# Mutating a nanobody against a carrier domain-containing protein

The nanobody covered a largely helical surface of a carrier domain-containing protein from Eubacteriales. Charged and polar side chains lay there beside small hydrophobic patches, with loop residues at the edge. The structures and binding effects described here were all computed, and none was measured.

Target sequence: MIEQIEKNEKLDVVENEVKKAIEANLDMLYSDIRPDLDLSSINIDSMSFIKICASLETTFNFIFDDEMLAISSFKTLEDFISYVKSRAQI

Starting nanobody: EVQLVESGGGQVETGGSLRLSCQASGSILNLNLMAWFRQRPGKEREFVATINIILDTTTYGSSVKGRFTISRDNAKSTVYLQMNSLKPEDTAVYYCYAYDGREVSWGQGTQVTVSS

This is the structural model for those sequences.
């Protein structure tokens, strides 16, 4: 328990905001939104994904590359978070 | 560059409460995010709570959810961390964090010590 709590508490601001954006736009519990989540295994429609991207663009002051505006561009949540981190430059 | 000054740290008994303040050098309405992090003895700095200024949303670390509340007072350019039901494992240096859409700023930190 303590070790798992410490791993979750080491999440940076970008990861937390990505999880919050997913929670706000999908019927998923925040606790179920884990870095190893296979994005192909959840049924995300294009509109929900675009809303998630838009909230992150606003929060972190960047624009997604055109080819990255599709969920199929990412395997896992961790891949998506890494992309956002690279664009936010924090 | 936003300057951040924390205050409100100190020593408190288990089960007690403290309220931390972080005053920013400009309007917090110009910021994207403010947050609290902490560094417990022998541990890495870890996330505590975030307030997203743009979306007006909050997030919490699992170990503090339900006990800690992040809030803001725009008129005073201040973000607060209300810490209730404090435990010895909450003993740490607490750091204020701000992101203004371009760069990150950290405060100097304020010590919180929770005694048995």
């Amino acid at each position: 328990m303590i070790e798992q709590i410490e791993k979750n508490e080491k999440l940076d601001v970008v990861e937390n905001e990505v999880k919050k954006a997913i929670e706000a736009n999908l019927d998923m519990l925040y606790s179920d939104i884990r870095p190893d989540l296979d994005l192909s295994s959840i049924n995300i429609d294009s509109m929900s994904f675009i809303k998630i991207c838009a909230s992150l663009e606003t929060t972190f002051n960047f624009i997604f590359d055109d080819e990255m505006l599709a969920i199929s561009s990412f395997k896992t949540l961790e891949d998506f978070i890494s992309y956002v981190k690279s664009r936010a430059q924090i | 560059e936003v300057q951040l000054v924390e205050s409100g740290g100190g020593q408190v008994e288990t089960g007690g409460s403290l309220r931390l303040s972080c005053q920013a050098s400009g309007s917090i309405l110009n910021l994207n995010l403010m947050a609290w992090f902490r560094q417990r003895p022998g541990k890495e700095r870890e996330f505590v709570a975030t307030i997203n200024i743009i979306l007006d949303t909050t997030t919490y670390g699992s170990s503090v959810k339900g006990r800690f509340t992040i809030s803001r007072d725009n008129a005073k350019s201040t973000v607060y961390l209300q810490m209730n039901s404090l435990k010895p494992e909450d003993t740490a240096v607490y750091y204020c964090y701000a992101y203004d859409g371009r760069e990150v700023s950290w405060g100097q930190g304020t010590q919180v010590t929770v005694s048995s």

Residues are numbered sequentially along each chain, without an antibody numbering scheme. Each mutant was made from the incumbent, the best design up to that point, and compared with it.

## N52H

Asn52, in the binder's CDR2 loop, hydrogen-bonded to target Glu17 and Thr59. The calculation strongly disfavored histidine here. No reliable binding mode emerged, perhaps because the bulkier ring could not reproduce the amide's hydrogen-bond geometry.

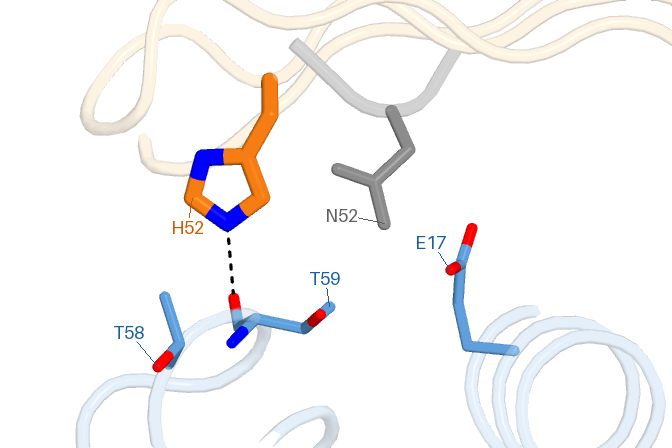
N52H near target Glu17, Thr58 and Thr59, with the old side chain gray, the new one orange and target residues blue. The close-ups each come from a single predicted structure, whose polar contacts are dashed; only those that persist from model to model count as bonds in the text.

## T50S

Binder Thr50, in CDR2, only grazed target Glu17. Serine was favored by the calculation, and the mutant became the incumbent. Ser50 touched Glu17 just as lightly, while binder Leu33 lost its packing against target Thr59. Removing a methyl group may have eased crowding, but the contacts did not explain the gain.

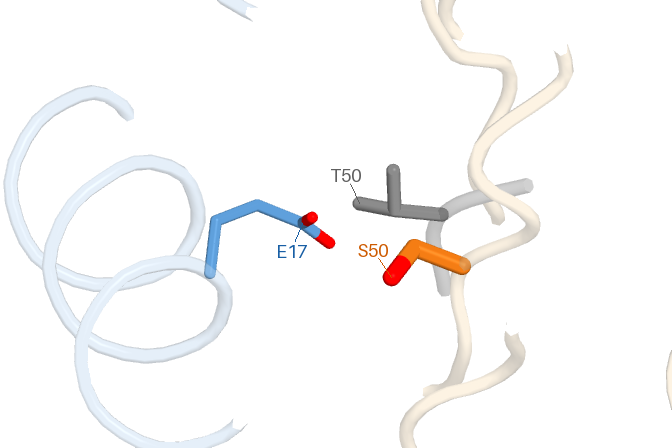
T50S beside target Glu17.

## I54V

Ile54 of CDR2 packed against target Thr58. Shortening it to valine was disfavored. Val54 still reached that threonine, but with one carbon fewer it probably buried less surface.

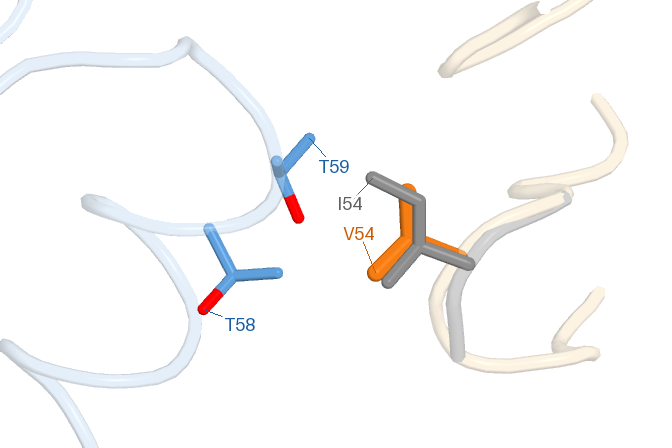
I54V with target Thr58 and Thr59.

## T59Y

The binder's own Thr59, in CDR2, rested against target Asn16 and Tyr30. The calculation disfavored tyrosine in its place. Yet Tyr59 kept both contacts, reached target Lys20 and hydrogen-bonded to Tyr30. The added contacts may have been outweighed by the cost of accommodating a large ring.

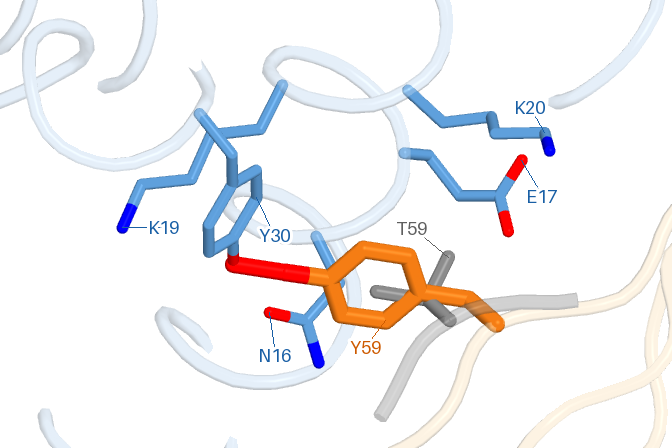
T59Y among target Asn16, Lys20 and Tyr30.

## N32S

In CDR1, Asn32 hydrogen-bonded to the backbone of target Thr59. The serine mutant was disfavored. Ser32 hardly reached that residue, and although binder Leu33 gained packing against target Thr59 and Phe60, this apparently did not repay the lost hydrogen bond.

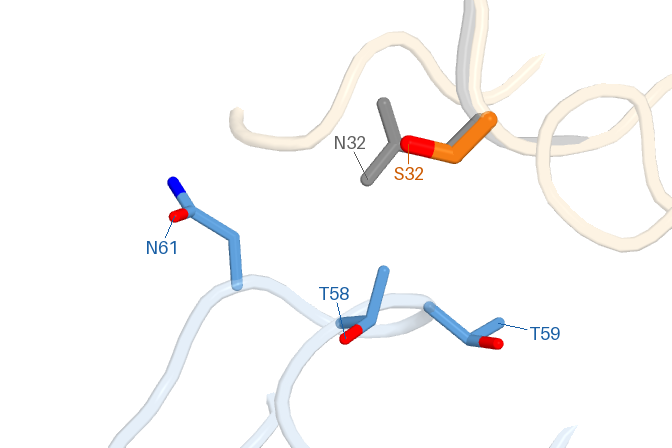
N32S near target Thr58, Thr59 and Asn61.

## G101L

Gly101 of CDR3 used its backbone to hydrogen-bond to target Asn61. Leucine was heavily disfavored, and the complex could not be modelled with confidence. Glycine permits close approaches and backbone angles that other residues resist, and this loop may have needed either.

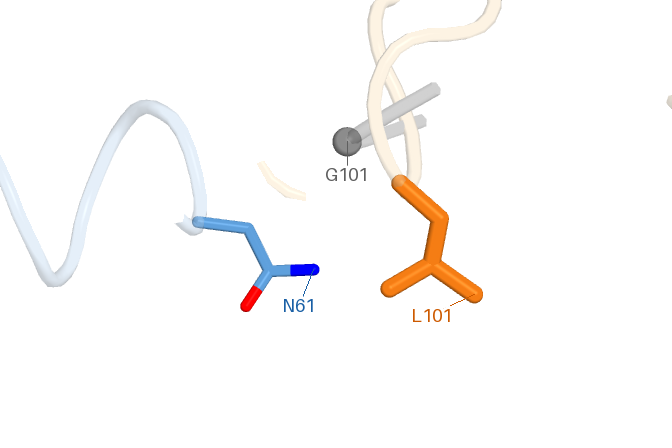
G101L beside target Asn61.

## T58N

Binder Thr58, in CDR2, made a backbone hydrogen bond to target Lys20. The calculation went against asparagine. The bond disappeared, leaving only marginal contact with the lysine. Threonine's branched side chain suits extended strands, so it may have been holding the backbone in position.

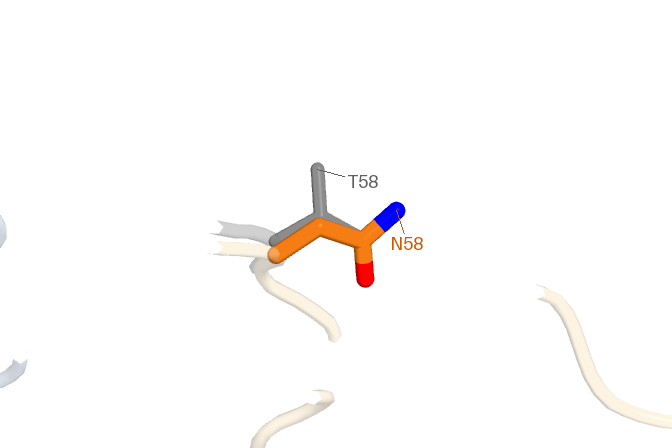
T58N, with no target residue close enough to be drawn.

## L33S

Leu33 of CDR1 lay against target Val13 and Glu17. Its replacement by serine was strongly disfavored. The mutant had no dependable docked arrangement, plausibly because a small polar group could not cover the valine and the glutamate's hydrocarbon stem.

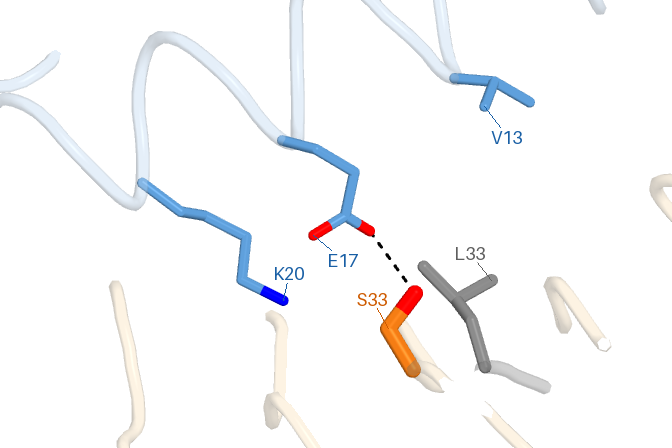
L33S with target Val13, Glu17 and Lys20.

## L55Y

Leu55, in CDR2, merely brushed target Ser55 and Thr59. The calculation favored tyrosine, and this mutant, which retained T50S, became the incumbent. Tyr55 packed against target Ser55 and Thr58, suggesting that its broad ring covered helix surface the leucine had left open.

Other contacts shifted too. Binder Leu33, Asn52 and Thr57 gained packing against target Thr59, Glu17 and Lys20, respectively, while binder Thr59 left target Tyr30. Some of the benefit may therefore have come from a resettled interface.

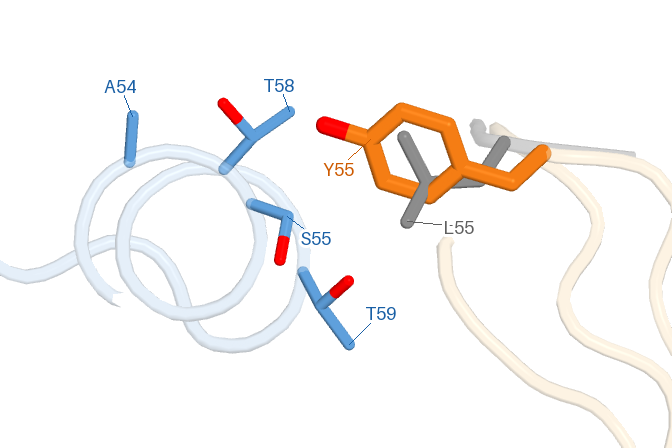
L55Y against target Ala54, Ser55, Thr58 and Thr59.

## T57Y

Thr57 of CDR2 now leaned on target Lys20. Tyrosine at this position was disfavored. It packed against the same lysine and found no new partner, so its extra bulk seemed to offer nothing in return.

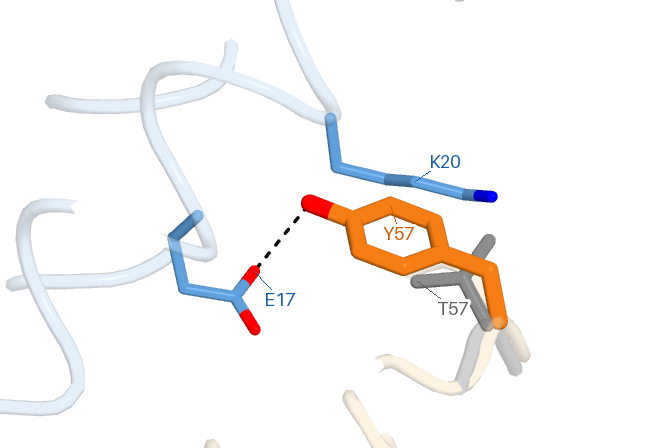
T57Y near target Glu17 and Lys20.

## G101L with T50S and L55Y

Binder Gly101, which still hydrogen-bonded through its backbone to target Asn61, was changed to leucine in the newer incumbent. Again the calculation disfavored it by a wide margin. This time a model showed Leu101 scarcely touching Asn61, with the hydrogen bond gone. Binder Tyr99 gained a bond to the backbone of target Ala88, but binder Leu33 and Thr57 lost their packing against target Thr59 and Lys20. The leucine appeared to disturb the fit well beyond its own loop.

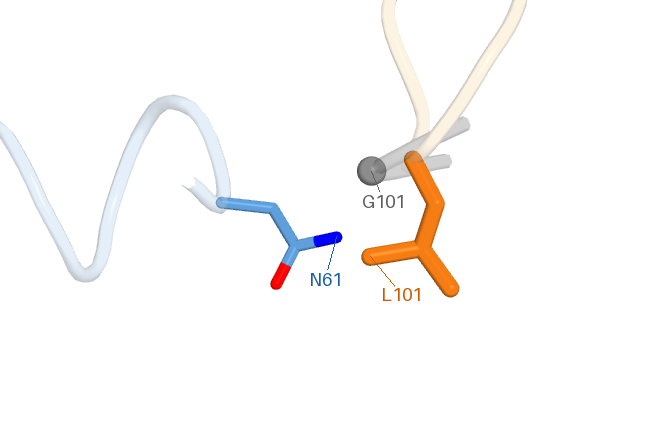
G101L and target Asn61.

## Y97F

Tyr97 of CDR3 packed against target Val13. Phenylalanine, which lacks only the hydroxyl, was strongly disfavored. Phe97 kept the valine contact and added target Ile90, so the contacts did not account for the result. The hydroxyl may have mattered in some way other than a direct hydrogen bond to the target.

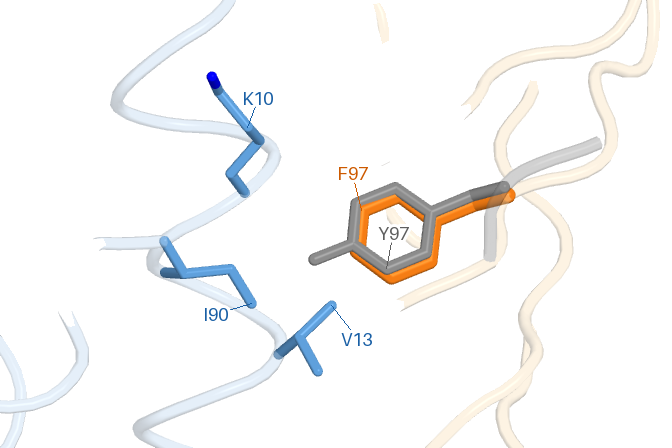
Y97F with target Lys10, Val13 and Ile90.

## Y97L

The same tyrosine, resting on target Val13, was next replaced by leucine. This mutant was also disfavored, though less severely. Leu97 made no persistent contact with the target, consistent with its shorter reach. Why it fared better than phenylalanine remained unexplained.

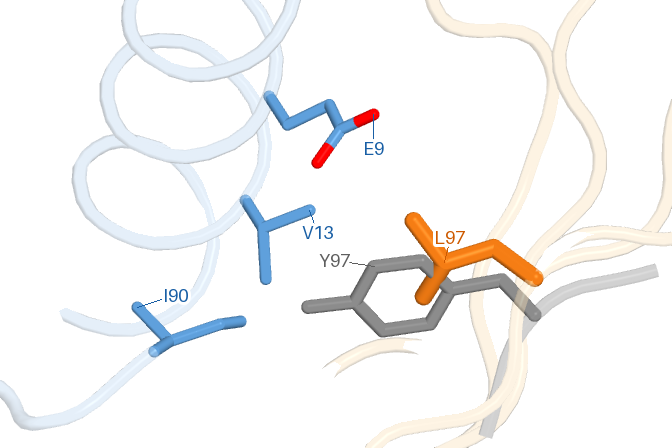
Y97L near target Glu9, Val13 and Ile90.

## I54S

Binder Ile54, still packed against target Thr58, was mutated to serine. The calculation disfavored this sharply. Ser54 made only glancing contact, and binder Thr59 lost its packing against target Lys20, although binder Asn32 gained a hydrogen bond to the backbone of target Thr58. The order of isoleucine, valine and serine suggested that this position depended on hydrophobic bulk.

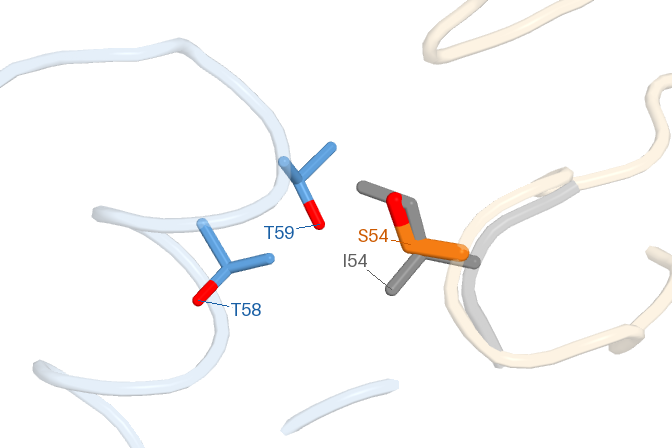
I54S with target Thr58 and Thr59.

## Y99F

Tyr99, in CDR3, packed against target Phe60 and Ile90 and hydrogen-bonded to the Phe60 backbone. Phenylalanine was favored by the calculation, so Y99F joined T50S and L55Y in the incumbent.

Phe99 gave up the hydrogen bond, kept both packing partners and added target Gln89. Elsewhere, binder Asn32 gained a bond to the backbone of target Thr58, and binder Leu33 lost its packing against target Thr59. A hydroxyl must shed water to enter an interface, and its bond may not have repaid that cost. Without it, the ring may also have settled more freely among its nonpolar neighbors.

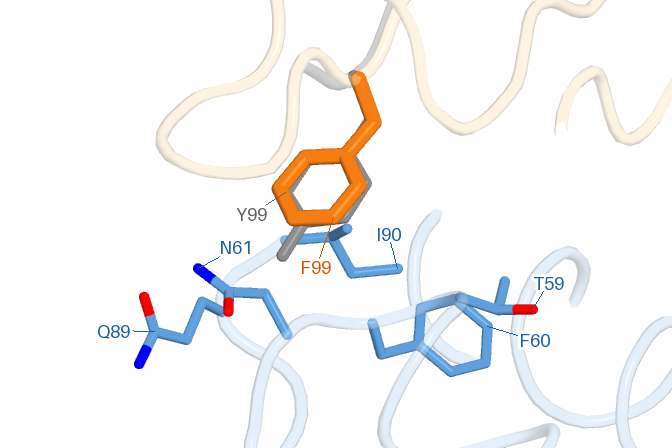
Y99F among target Phe60, Gln89 and Ile90.

## T57S

Binder Thr57, which packed against target Lys20, was trimmed to serine. The calculation was essentially indifferent, and the incumbent stood. Ser57 only skimmed the lysine. Together with the tyrosine mutant, this implied that the packing contributed little and that a small residue sufficed.

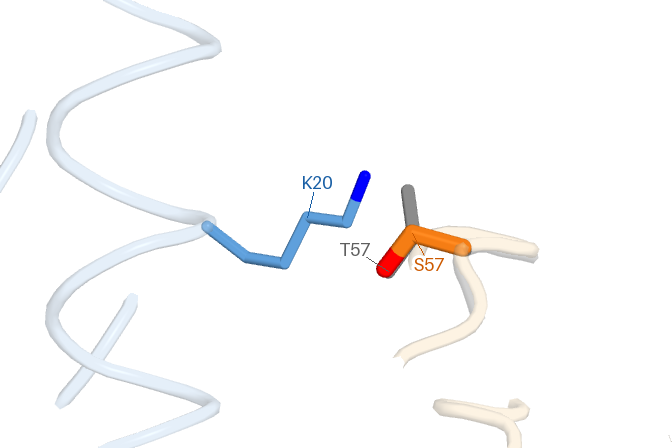
T57S beside target Lys20.

## N30G

Asn30 of CDR1 had no lasting contact with the target. Glycine was neither favored nor disfavored, and the mutation was not carried forward. Gly30 likewise stayed clear of the target, as would be expected of a position outside the interface.

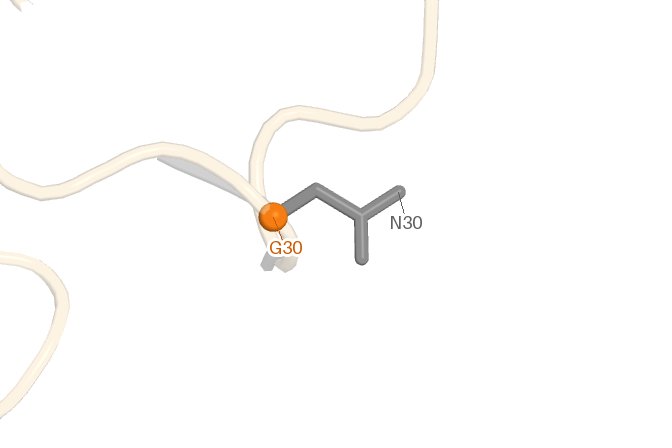
N30G, with no target residue near enough to be shown.

## N52R

Binder Asn52 hydrogen-bonded to target Glu17 and Thr59 and by now also packed against the glutamate. Arginine was strongly disfavored by the calculation. No trustworthy complex was obtained, even though arginine could in principle form a salt bridge with Glu17. As with histidine, the likely difficulty was fitting a larger group into a site suited to a compact amide.

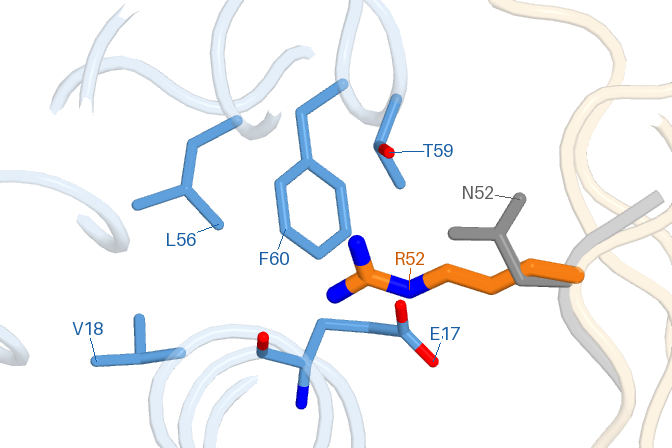
N52R, laid onto the earlier design's pose, with target Glu17, Thr59 and Phe60.

## Y97S

Binder Tyr97, the partner of target Val13, was changed to serine. The calculation came out heavily against the mutant, and its placement on the target was uncertain. Serine retained a hydroxyl and phenylalanine had retained a ring, but neither substituted for tyrosine, which suggested that the position needed both together.

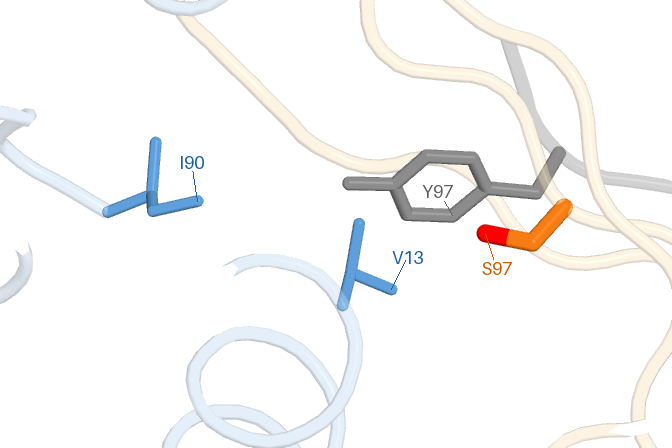
Y97S near target Val13 and Ile90.

## The resulting design

The best design carried T50S, L55Y and Y99F. The calculation favored it far above the starting nanobody, and its interface was predicted with confidence.

Final sequence: EVQLVESGGGQVETGGSLRLSCQASGSILNLNLMAWFRQRPGKEREFVASINIIYDTTTYGSSVKGRFTISRDNAKSTVYLQMNSLKPEDTAVYYCYAFDGREVSWGQGTQVTVSS

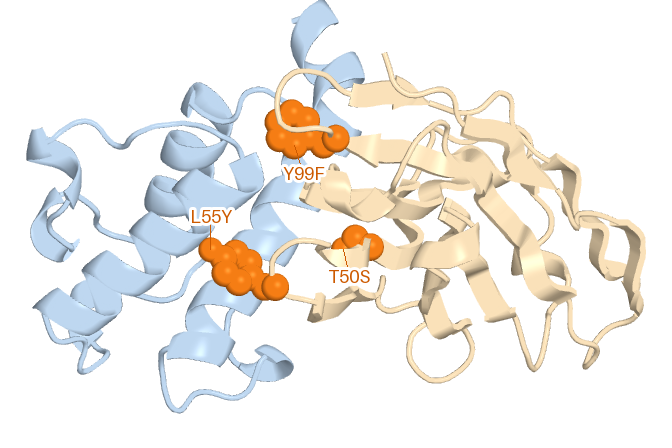
The whole final complex, with the target pale blue, the binder pale orange and the side chains that differ from the start as orange spheres.

## What this target wants from a binder

Around target Val13 and Glu17, the predictions favored leucine at binder position 33, tyrosine specifically at 97, and a compact asparagine at 52 bridging target Glu17 and Thr59. Serine was preferred to threonine at binder position 50. Framework residues Phe37, Glu44, Arg45, Phe47 and Trp106 extended the modelled interface over target Asn8 to Asn16, but were not tested.

Along target Ser55 to Thr59, the preferred binder side chains were a hydrophobic isoleucine at 54, an aromatic tyrosine at 55 and an asparagine at 32 that could reach the target backbone. The patch formed by target Phe60, Gln89 and Ile90 suited phenylalanine at binder position 99, with glycine at 101 preserving the backbone bond to target Asn61. Near target Lys20, the predictions favored keeping threonine at binder positions 58 and 59 and a small residue at 57.

The changes to avoid, by these predictions, were added bulk at binder positions 52, 57, 59 and 101, smaller side chains at 32, 33 and 54, and any of the tested replacements for Tyr97. Extra contacts alone did not ensure better predicted binding, and removing a tyrosine hydroxyl helped at position 99 while hurting badly at 97.